A helical minibinder against the phosphohistidine phosphatase SixA

The starting design was a 71-residue minibinder with two helices laid against its target, SixA from Boudabousia liubingyangii. All structures here were computed, and every verdict on binding came from a prediction, not a measurement.

Target sequence: MCDMRNTIVLVRHSTAERFSANGDLGRALTPEGQEQAIELGKLLVKELGPSVDCLVASHAVRAQETADAIGQNLKIENLWMDRAIYDSDVDSLREIVHSCERKTLVIVGHEPTISVFAAALICDDCPGRELVYGGVPTASAIVLKTDLPFDQVCCGSCDLEAFLHAEIG

Starting design: MKKIKELEEKIEQLEELIKQLPKLAKMIFKQLEYMAKGEKNAKRIVKILIPFFFNSIKKIEKVEEEIKKLL

On the binder's first helix, Glu12 and Glu15 met target Arg18, and Glu16 paired with target Arg12. Gln20, Lys23 and Leu24 gathered around target Pro112, Met27 lay on target Thr113 and Val116, and Lys30 formed a salt bridge with target Asp89. On the second helix, Ile45, Ile48, Leu49 and Phe52 covered a largely nonpolar stretch of the target that included Val90, Val116, Ala119, Ala120 and Tyr133. Binder Arg44 and Lys59 flanked them, reaching target Asp124 and Gly134 respectively. Each trial edited the baseline, meaning the best design up to that point.

Trial 1. Status of Met27Lys, Lys30Gln, Gln31Leu and Leu49Met: predicted affinity fell far below the baseline's. The variant could not be placed on the target with confidence, so its contacts were unknown. The edits put a charge where Met27 had covered target Thr113 and Val116, removed the charge that paired with target Asp89, and altered side chains near target Val90 and Val116. Any of these could have contributed.

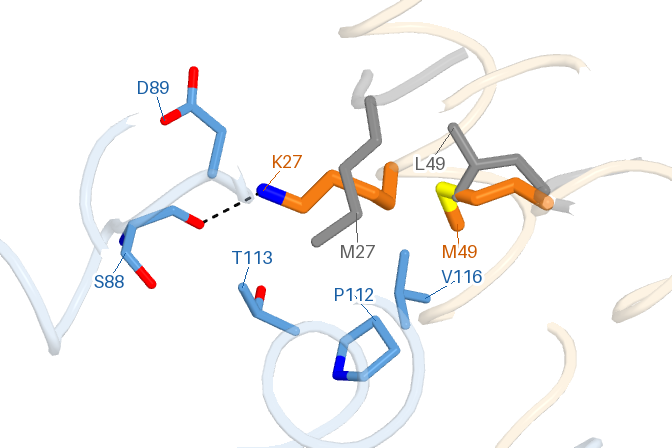
Met27Lys and Leu49Met near target Asp89, Thr113 and Val116, with old side chains gray, new ones orange and target residues blue. Throughout, dashed lines are the polar contacts of just the one model drawn; the description keeps to bonds found in a majority of the models.

Trial 2. Summary for Glu16His and Phe52Leu: a predicted setback. His16 lost the salt bridge to target Arg12. Leu52 kept target Tyr133 and Gly134 but no longer reached Ser115, Val116, Ala119 or Val132. Both a charge pair and some packing had gone, and their costs could not be separated.

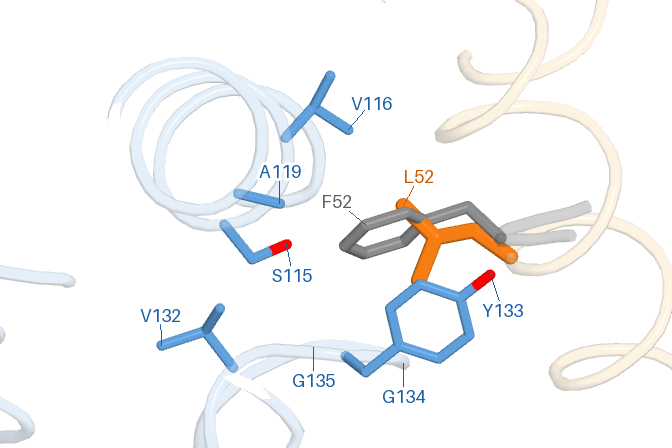
Phe52Leu beside target Ser115, Val116, Tyr133 and Gly134.

Trial 3. According to the prediction, the Leu49Phe variant bound the target worse than the baseline. The ring, on the second helix, kept target Val116 and added Val90, but binder Ile45 lost Val90 and binder Lys30 shifted toward target Asp91. The larger side chain probably displaced its neighbours from a space that leucine already filled well.

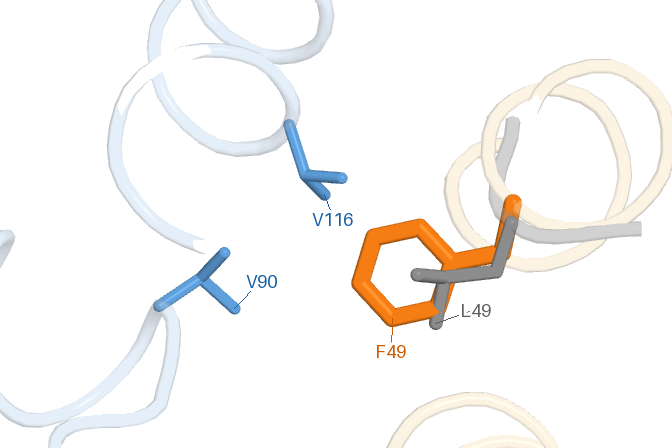
Leu49Phe with target Val90 and Val116.

Trial 4. Leu21Asn on the target: probable severe impairment. Neither side chain made a lasting contact with SixA, so the contacts did not explain the loss. Leu21 may have helped hold the binder's helices together, a job poorly suited to asparagine, which is polar and a weak helix former.

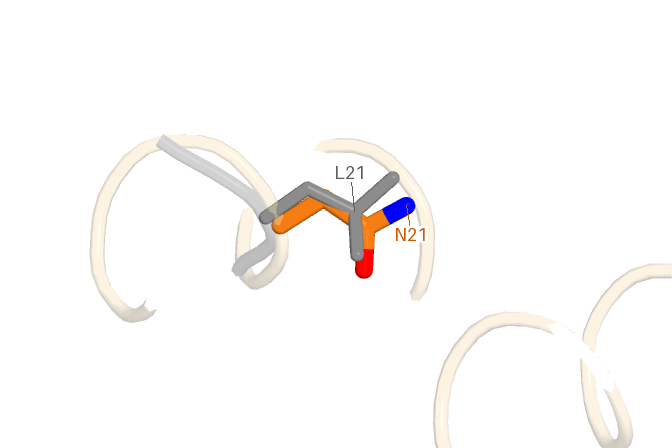
Leu21Asn, with no target residue close enough to draw.

Trial 5. Status of Glu12Gln and Phe52Gln: predicted affinity stayed near the baseline's, and neither edit was kept. Gln12 still rested on target Arg18. Gln52 gave up most of the ring's packing but hydrogen-bonded to target Ser115, while binder Glu16 gained a salt bridge to target Arg27. These polar gains may have offset the loss; an aromatic ring at 52 was apparently dispensable.

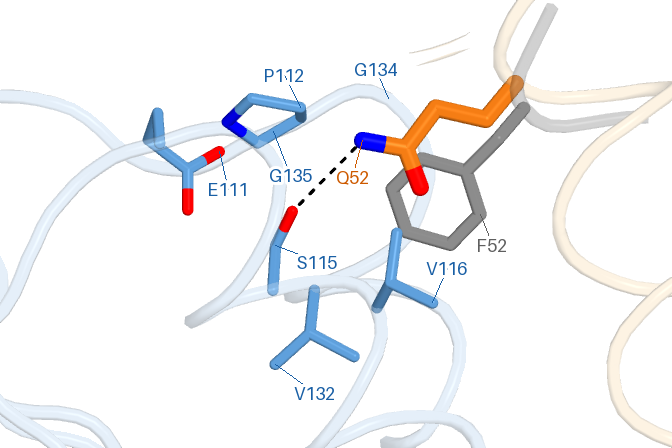
Phe52Gln among target Ser115, Val116 and Gly134.

Trial 6. Summary for Glu12Gln and Gln20Arg: a neutral change in the prediction. Arg20 left target Pro112 to lie against Glu111 and hydrogen-bond to the Gly134 backbone, but it also came near the like charge of target Arg12. Gln12 stayed on target Arg18, though binder Glu15 lost its salt bridge there. Gains and penalties seemed to cancel.

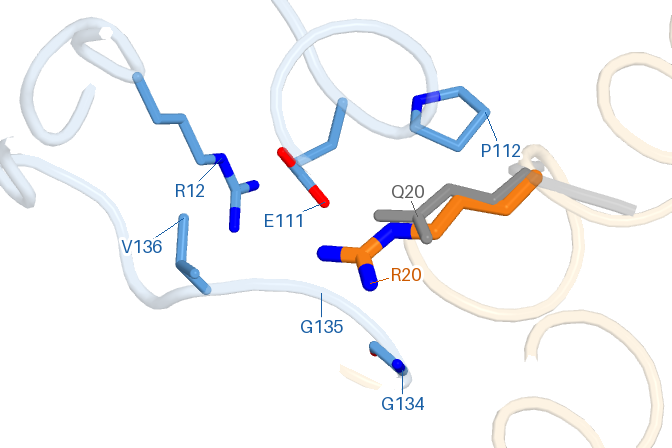
Gln20Arg near target Arg12, Glu111, Pro112 and Gly134.

Trial 7. According to the prediction, the Glu12Trp variant bound about as well as the baseline. Tryptophan lay against target Arg18, as glutamate had. An indole ring can stack well on arginine, but here it brought no evident advantage and was not adopted.

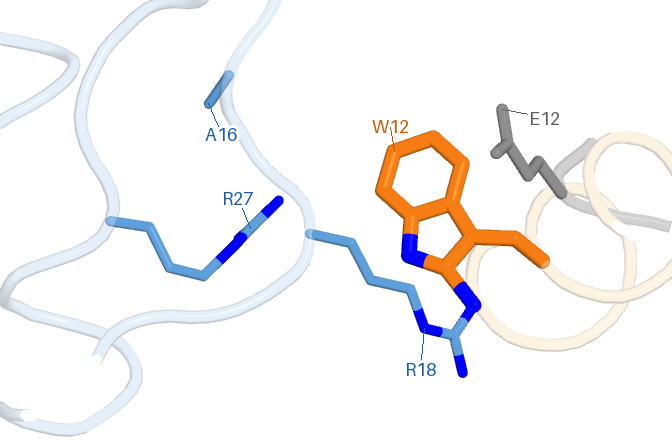
Glu12Trp beside target Arg18 and Arg27.

Trial 8. Arg44Ser on the target: probable wash. Serine gave up the salt bridge to target Asp124 and only grazed Cys155, while binder Gln31 gained a hydrogen bond to target Asp91. Arg44 had also sat close to target Arg129, so repulsion may have been cancelling much of the salt bridge's value.

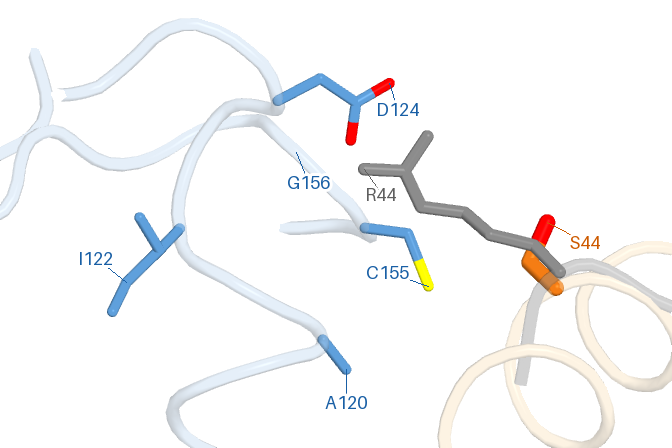
Arg44Ser near target Asp124 and Cys155.

Trial 9. Status of Glu12Arg: predicted affinity was essentially retained. The new arginine still lay against target Arg18 despite their like charges. Tolerance of a full charge reversal suggested an exposed position, where water could screen the repulsion.

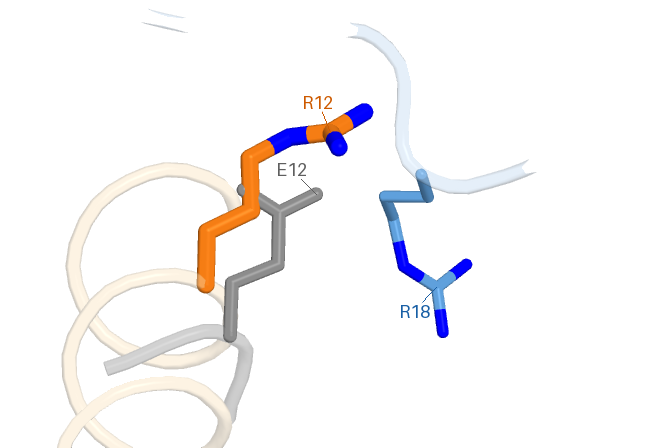
Glu12Arg next to target Arg18.

Trial 10. Summary for Glu12Ser, Met27Leu, Ile45Glu and Asn55Gln: a neutral change in predicted binding. Ser12 only brushed target Arg18, Leu27 kept target Val116 but lost Thr113, and Glu45 drew away from target Val90 and Cys155. Meanwhile Gln55 settled against target Tyr133 and Gly134, and binder Ile48 moved from Ala120 toward Tyr133. Closer packing there may have made up for the losses.

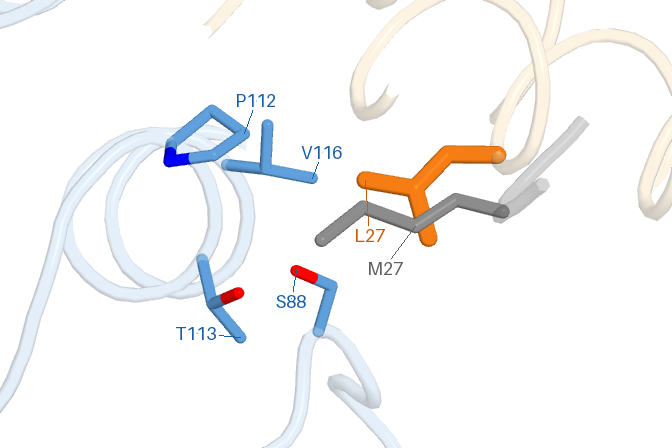
Met27Leu near target Thr113 and Val116.

Trial 11. According to the prediction, the Glu15Asp and Gln31Leu variant bound far worse than the baseline. The shorter Asp15 lost the salt bridge to target Arg18, Leu31 lost glutamine's faint contact with target Val90 and Asp91, and binder Ile45 came off Val90. That salt bridge had also vanished in trial 6 without harm, whereas Gln31Leu had been part of trial 1. This cast suspicion on leucine near an acidic patch, though aspartate could also have weakened the helix.

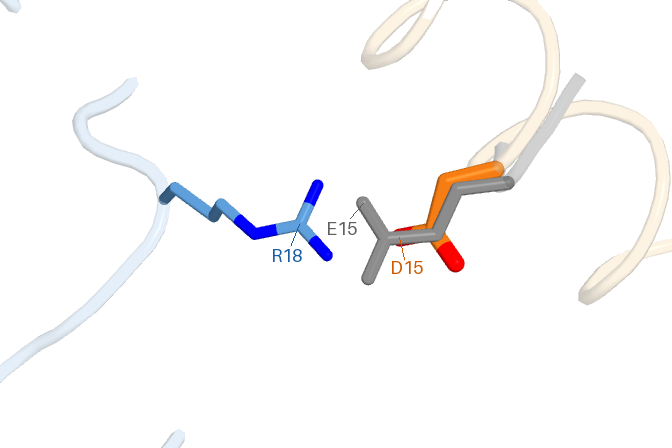
Glu15Asp with target Arg18.

Trial 12. Lys2Glu, Lys37Asn, Asn41Asp and Lys43Glu on the target: probable improvement, and all four entered the baseline. Asp41, in the loop between the helices, lay against target Cys155, which asparagine had only skimmed. The other edited positions made no stable target contact before or after, and binder Lys59 lost its packing on target Gly134. So small a shift explained little. The more negative charge may have mattered, but no single edit could be credited.

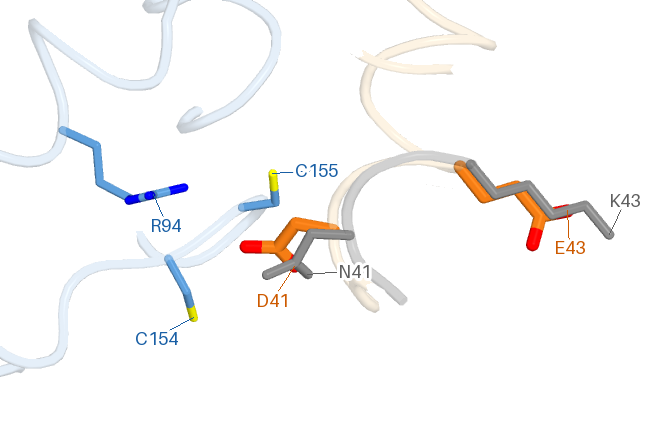
Asn41Asp and Lys43Glu near target Arg94, Cys154 and Cys155.

Trial 13. Status of Tyr34Asp: predicted affinity was about level with the new baseline's. Tyr34, on the first helix, had rested on target Asp91 and hydrogen-bonded to it; aspartate offered only a like charge. Binder Glu16 gained a salt bridge to target Arg27, which may have compensated, or the tyrosine may have contributed little. The edit was not kept.

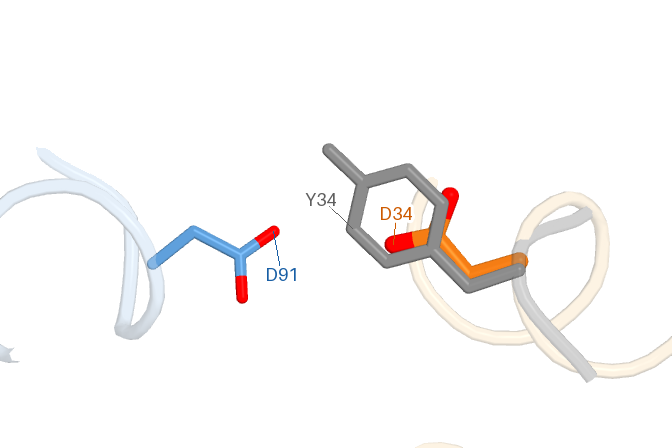
Tyr34Asp beside target Asp91.

Trial 14. Summary for Pro51Thr: a predicted improvement, carried into the baseline. Proline had made no lasting target contact, whereas threonine packed against target Tyr133. Proline also lacks the backbone NH that a helix uses for hydrogen bonding. The gain plausibly came from the new contact, a more regular second helix, or both.

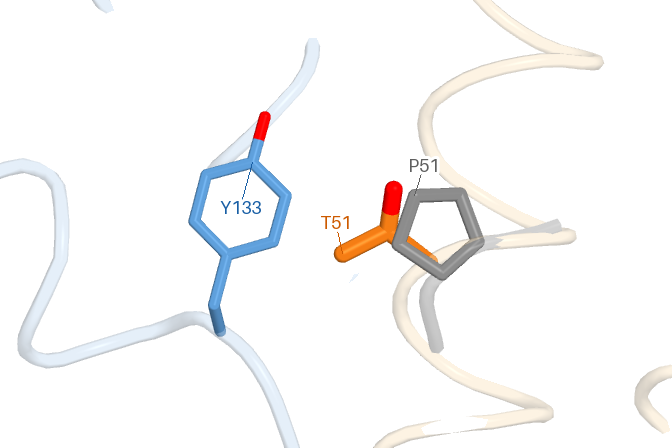
Pro51Thr with target Tyr133.

Trial 15. According to the prediction, the Leu24Val and Met27Leu variant bound worse than the baseline. Val24 still touched target Pro112, but Leu27 kept only target Asp89, losing Thr113 and Val116, and binder Lys30 lost a salt bridge to target Asp91. Leu27 had been tolerated among other edits in trial 10, so the smaller, less helix-friendly valine, or the combination, may have been responsible.

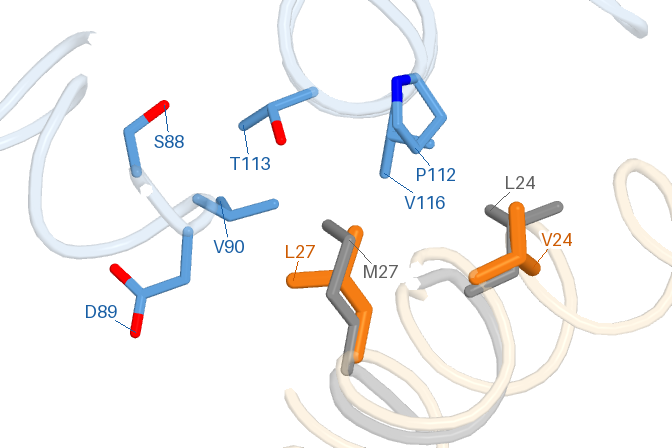
Leu24Val and Met27Leu near target Asp89, Pro112, Thr113 and Val116.

Trial 16. Met27Thr on the target: probable wash. The short threonine lost target Thr113 and Val116 and scarcely reached Asp89. However, binder Lys23 gained hydrogen bonds to the backbone of target Asp87 and Ser88, and binder Gln20 met target Glu111. Neighbours on the first helix seemed able to cover for the methionine.

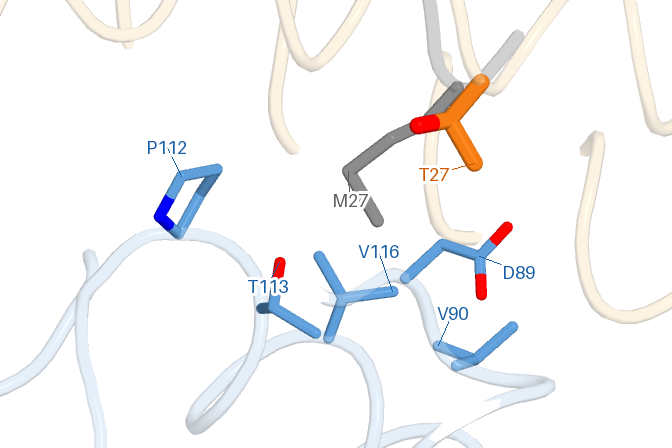
Met27Thr near target Asp89, Thr113 and Val116.

Trial 17. Status of Met27Glu and Ile48Tyr: predicted affinity dropped far below the baseline's. Glu27 lost target Thr113 and Val116 and put a negative charge against Asp89. Tyr48 kept isoleucine's partners and added a hydrogen bond to target Arg129, but binder Thr51 and Phe52 both lost target Tyr133. Repulsion and crowding were each plausible causes.

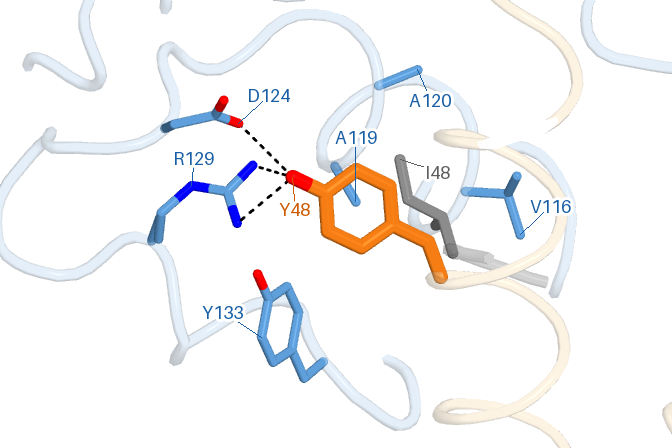
Ile48Tyr among target Ala119, Ala120, Arg129 and Tyr133.

Trial 18. Summary for Asn55Ser: a neutral change, as predicted by the modelling. Asparagine, on the second helix, had only brushed target Tyr133 and Gly134, and serine just reached Gly134. There was apparently little to lose, and Asn55 stayed.

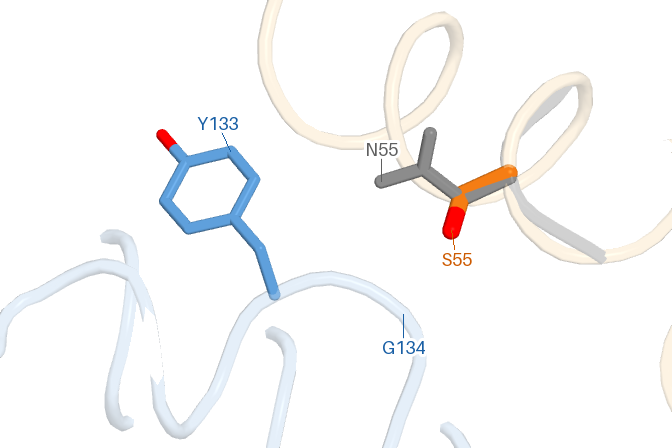
Asn55Ser beside target Tyr133 and Gly134.

Trial 19. According to the prediction, the Glu12Trp and Phe52Ile variant bound better than the baseline, and both edits were kept. Trp12 gave up a salt bridge to target Arg18 but lay against both Arg18 and Arg27. Ile52 held target Ser115, Val116 and Tyr133 while releasing Ala119 and Gly134, and binder Asn55 gained a hydrogen bond to the Tyr133 backbone. The compact isoleucine may have let the helix seat better. Glu12Trp alone had been neutral, which pointed toward Ile52, but that test used an earlier baseline and did not settle the credit.

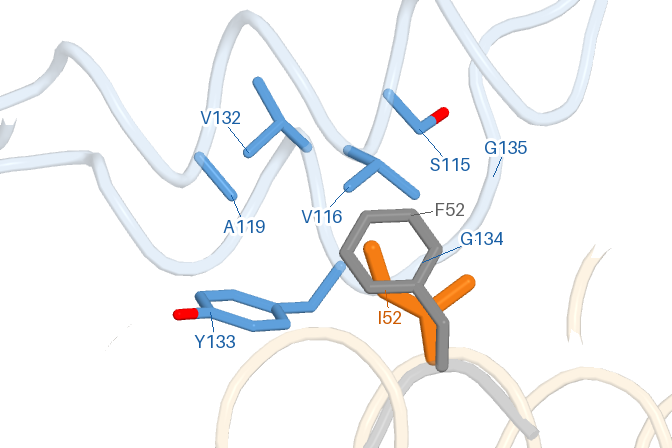
Phe52Ile among target Ser115, Val116 and Tyr133.

The design from trial 19 was the overall best, with a confidently modelled interface and far better predicted binding than the start. It carried Lys2Glu, Glu12Trp, Lys37Asn, Asn41Asp, Lys43Glu, Pro51Thr and Phe52Ile.

Final design: MEKIKELEEKIWQLEELIKQLPKLAKMIFKQLEYMANGEKDAERIVKILITIFFNSIKKIEKVEEEIKKLL

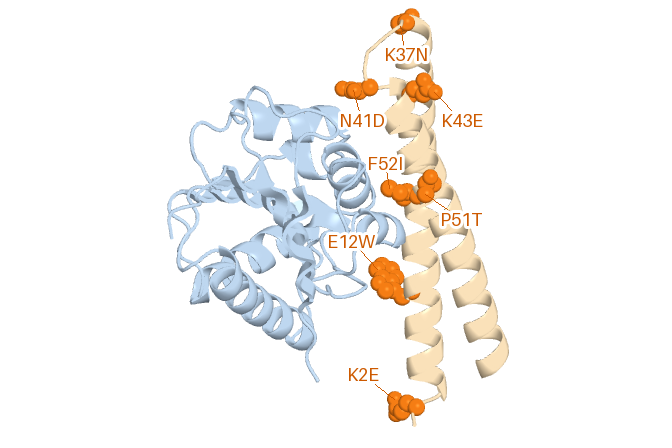
The final complex, with the target pale blue, the binder pale orange and side chains that differ from the start as orange spheres.

The predictions favored a second helix with medium-sized side chains over target Val116, Ala119, Ala120 and Tyr133: Ile48, Leu49, Thr51 in place of proline, and Ile52, the last adopted together with Trp12. On the first helix, the best design kept Leu24 on target Pro112, an uncharged residue at 27, and Lys30 facing target Asp89 and Asp91. Binder positions 12, 34, 44 and 55 were forgiving, and a less positive surface with Asp41 at target Cys155 was favored as a package. The clearest things to avoid were a bulky ring at 49 and asparagine in place of the probably structural Leu21. A charge at 27, valine at 24, leucine at 31 and tyrosine at 48 also warranted caution, although each was seen only alongside other edits.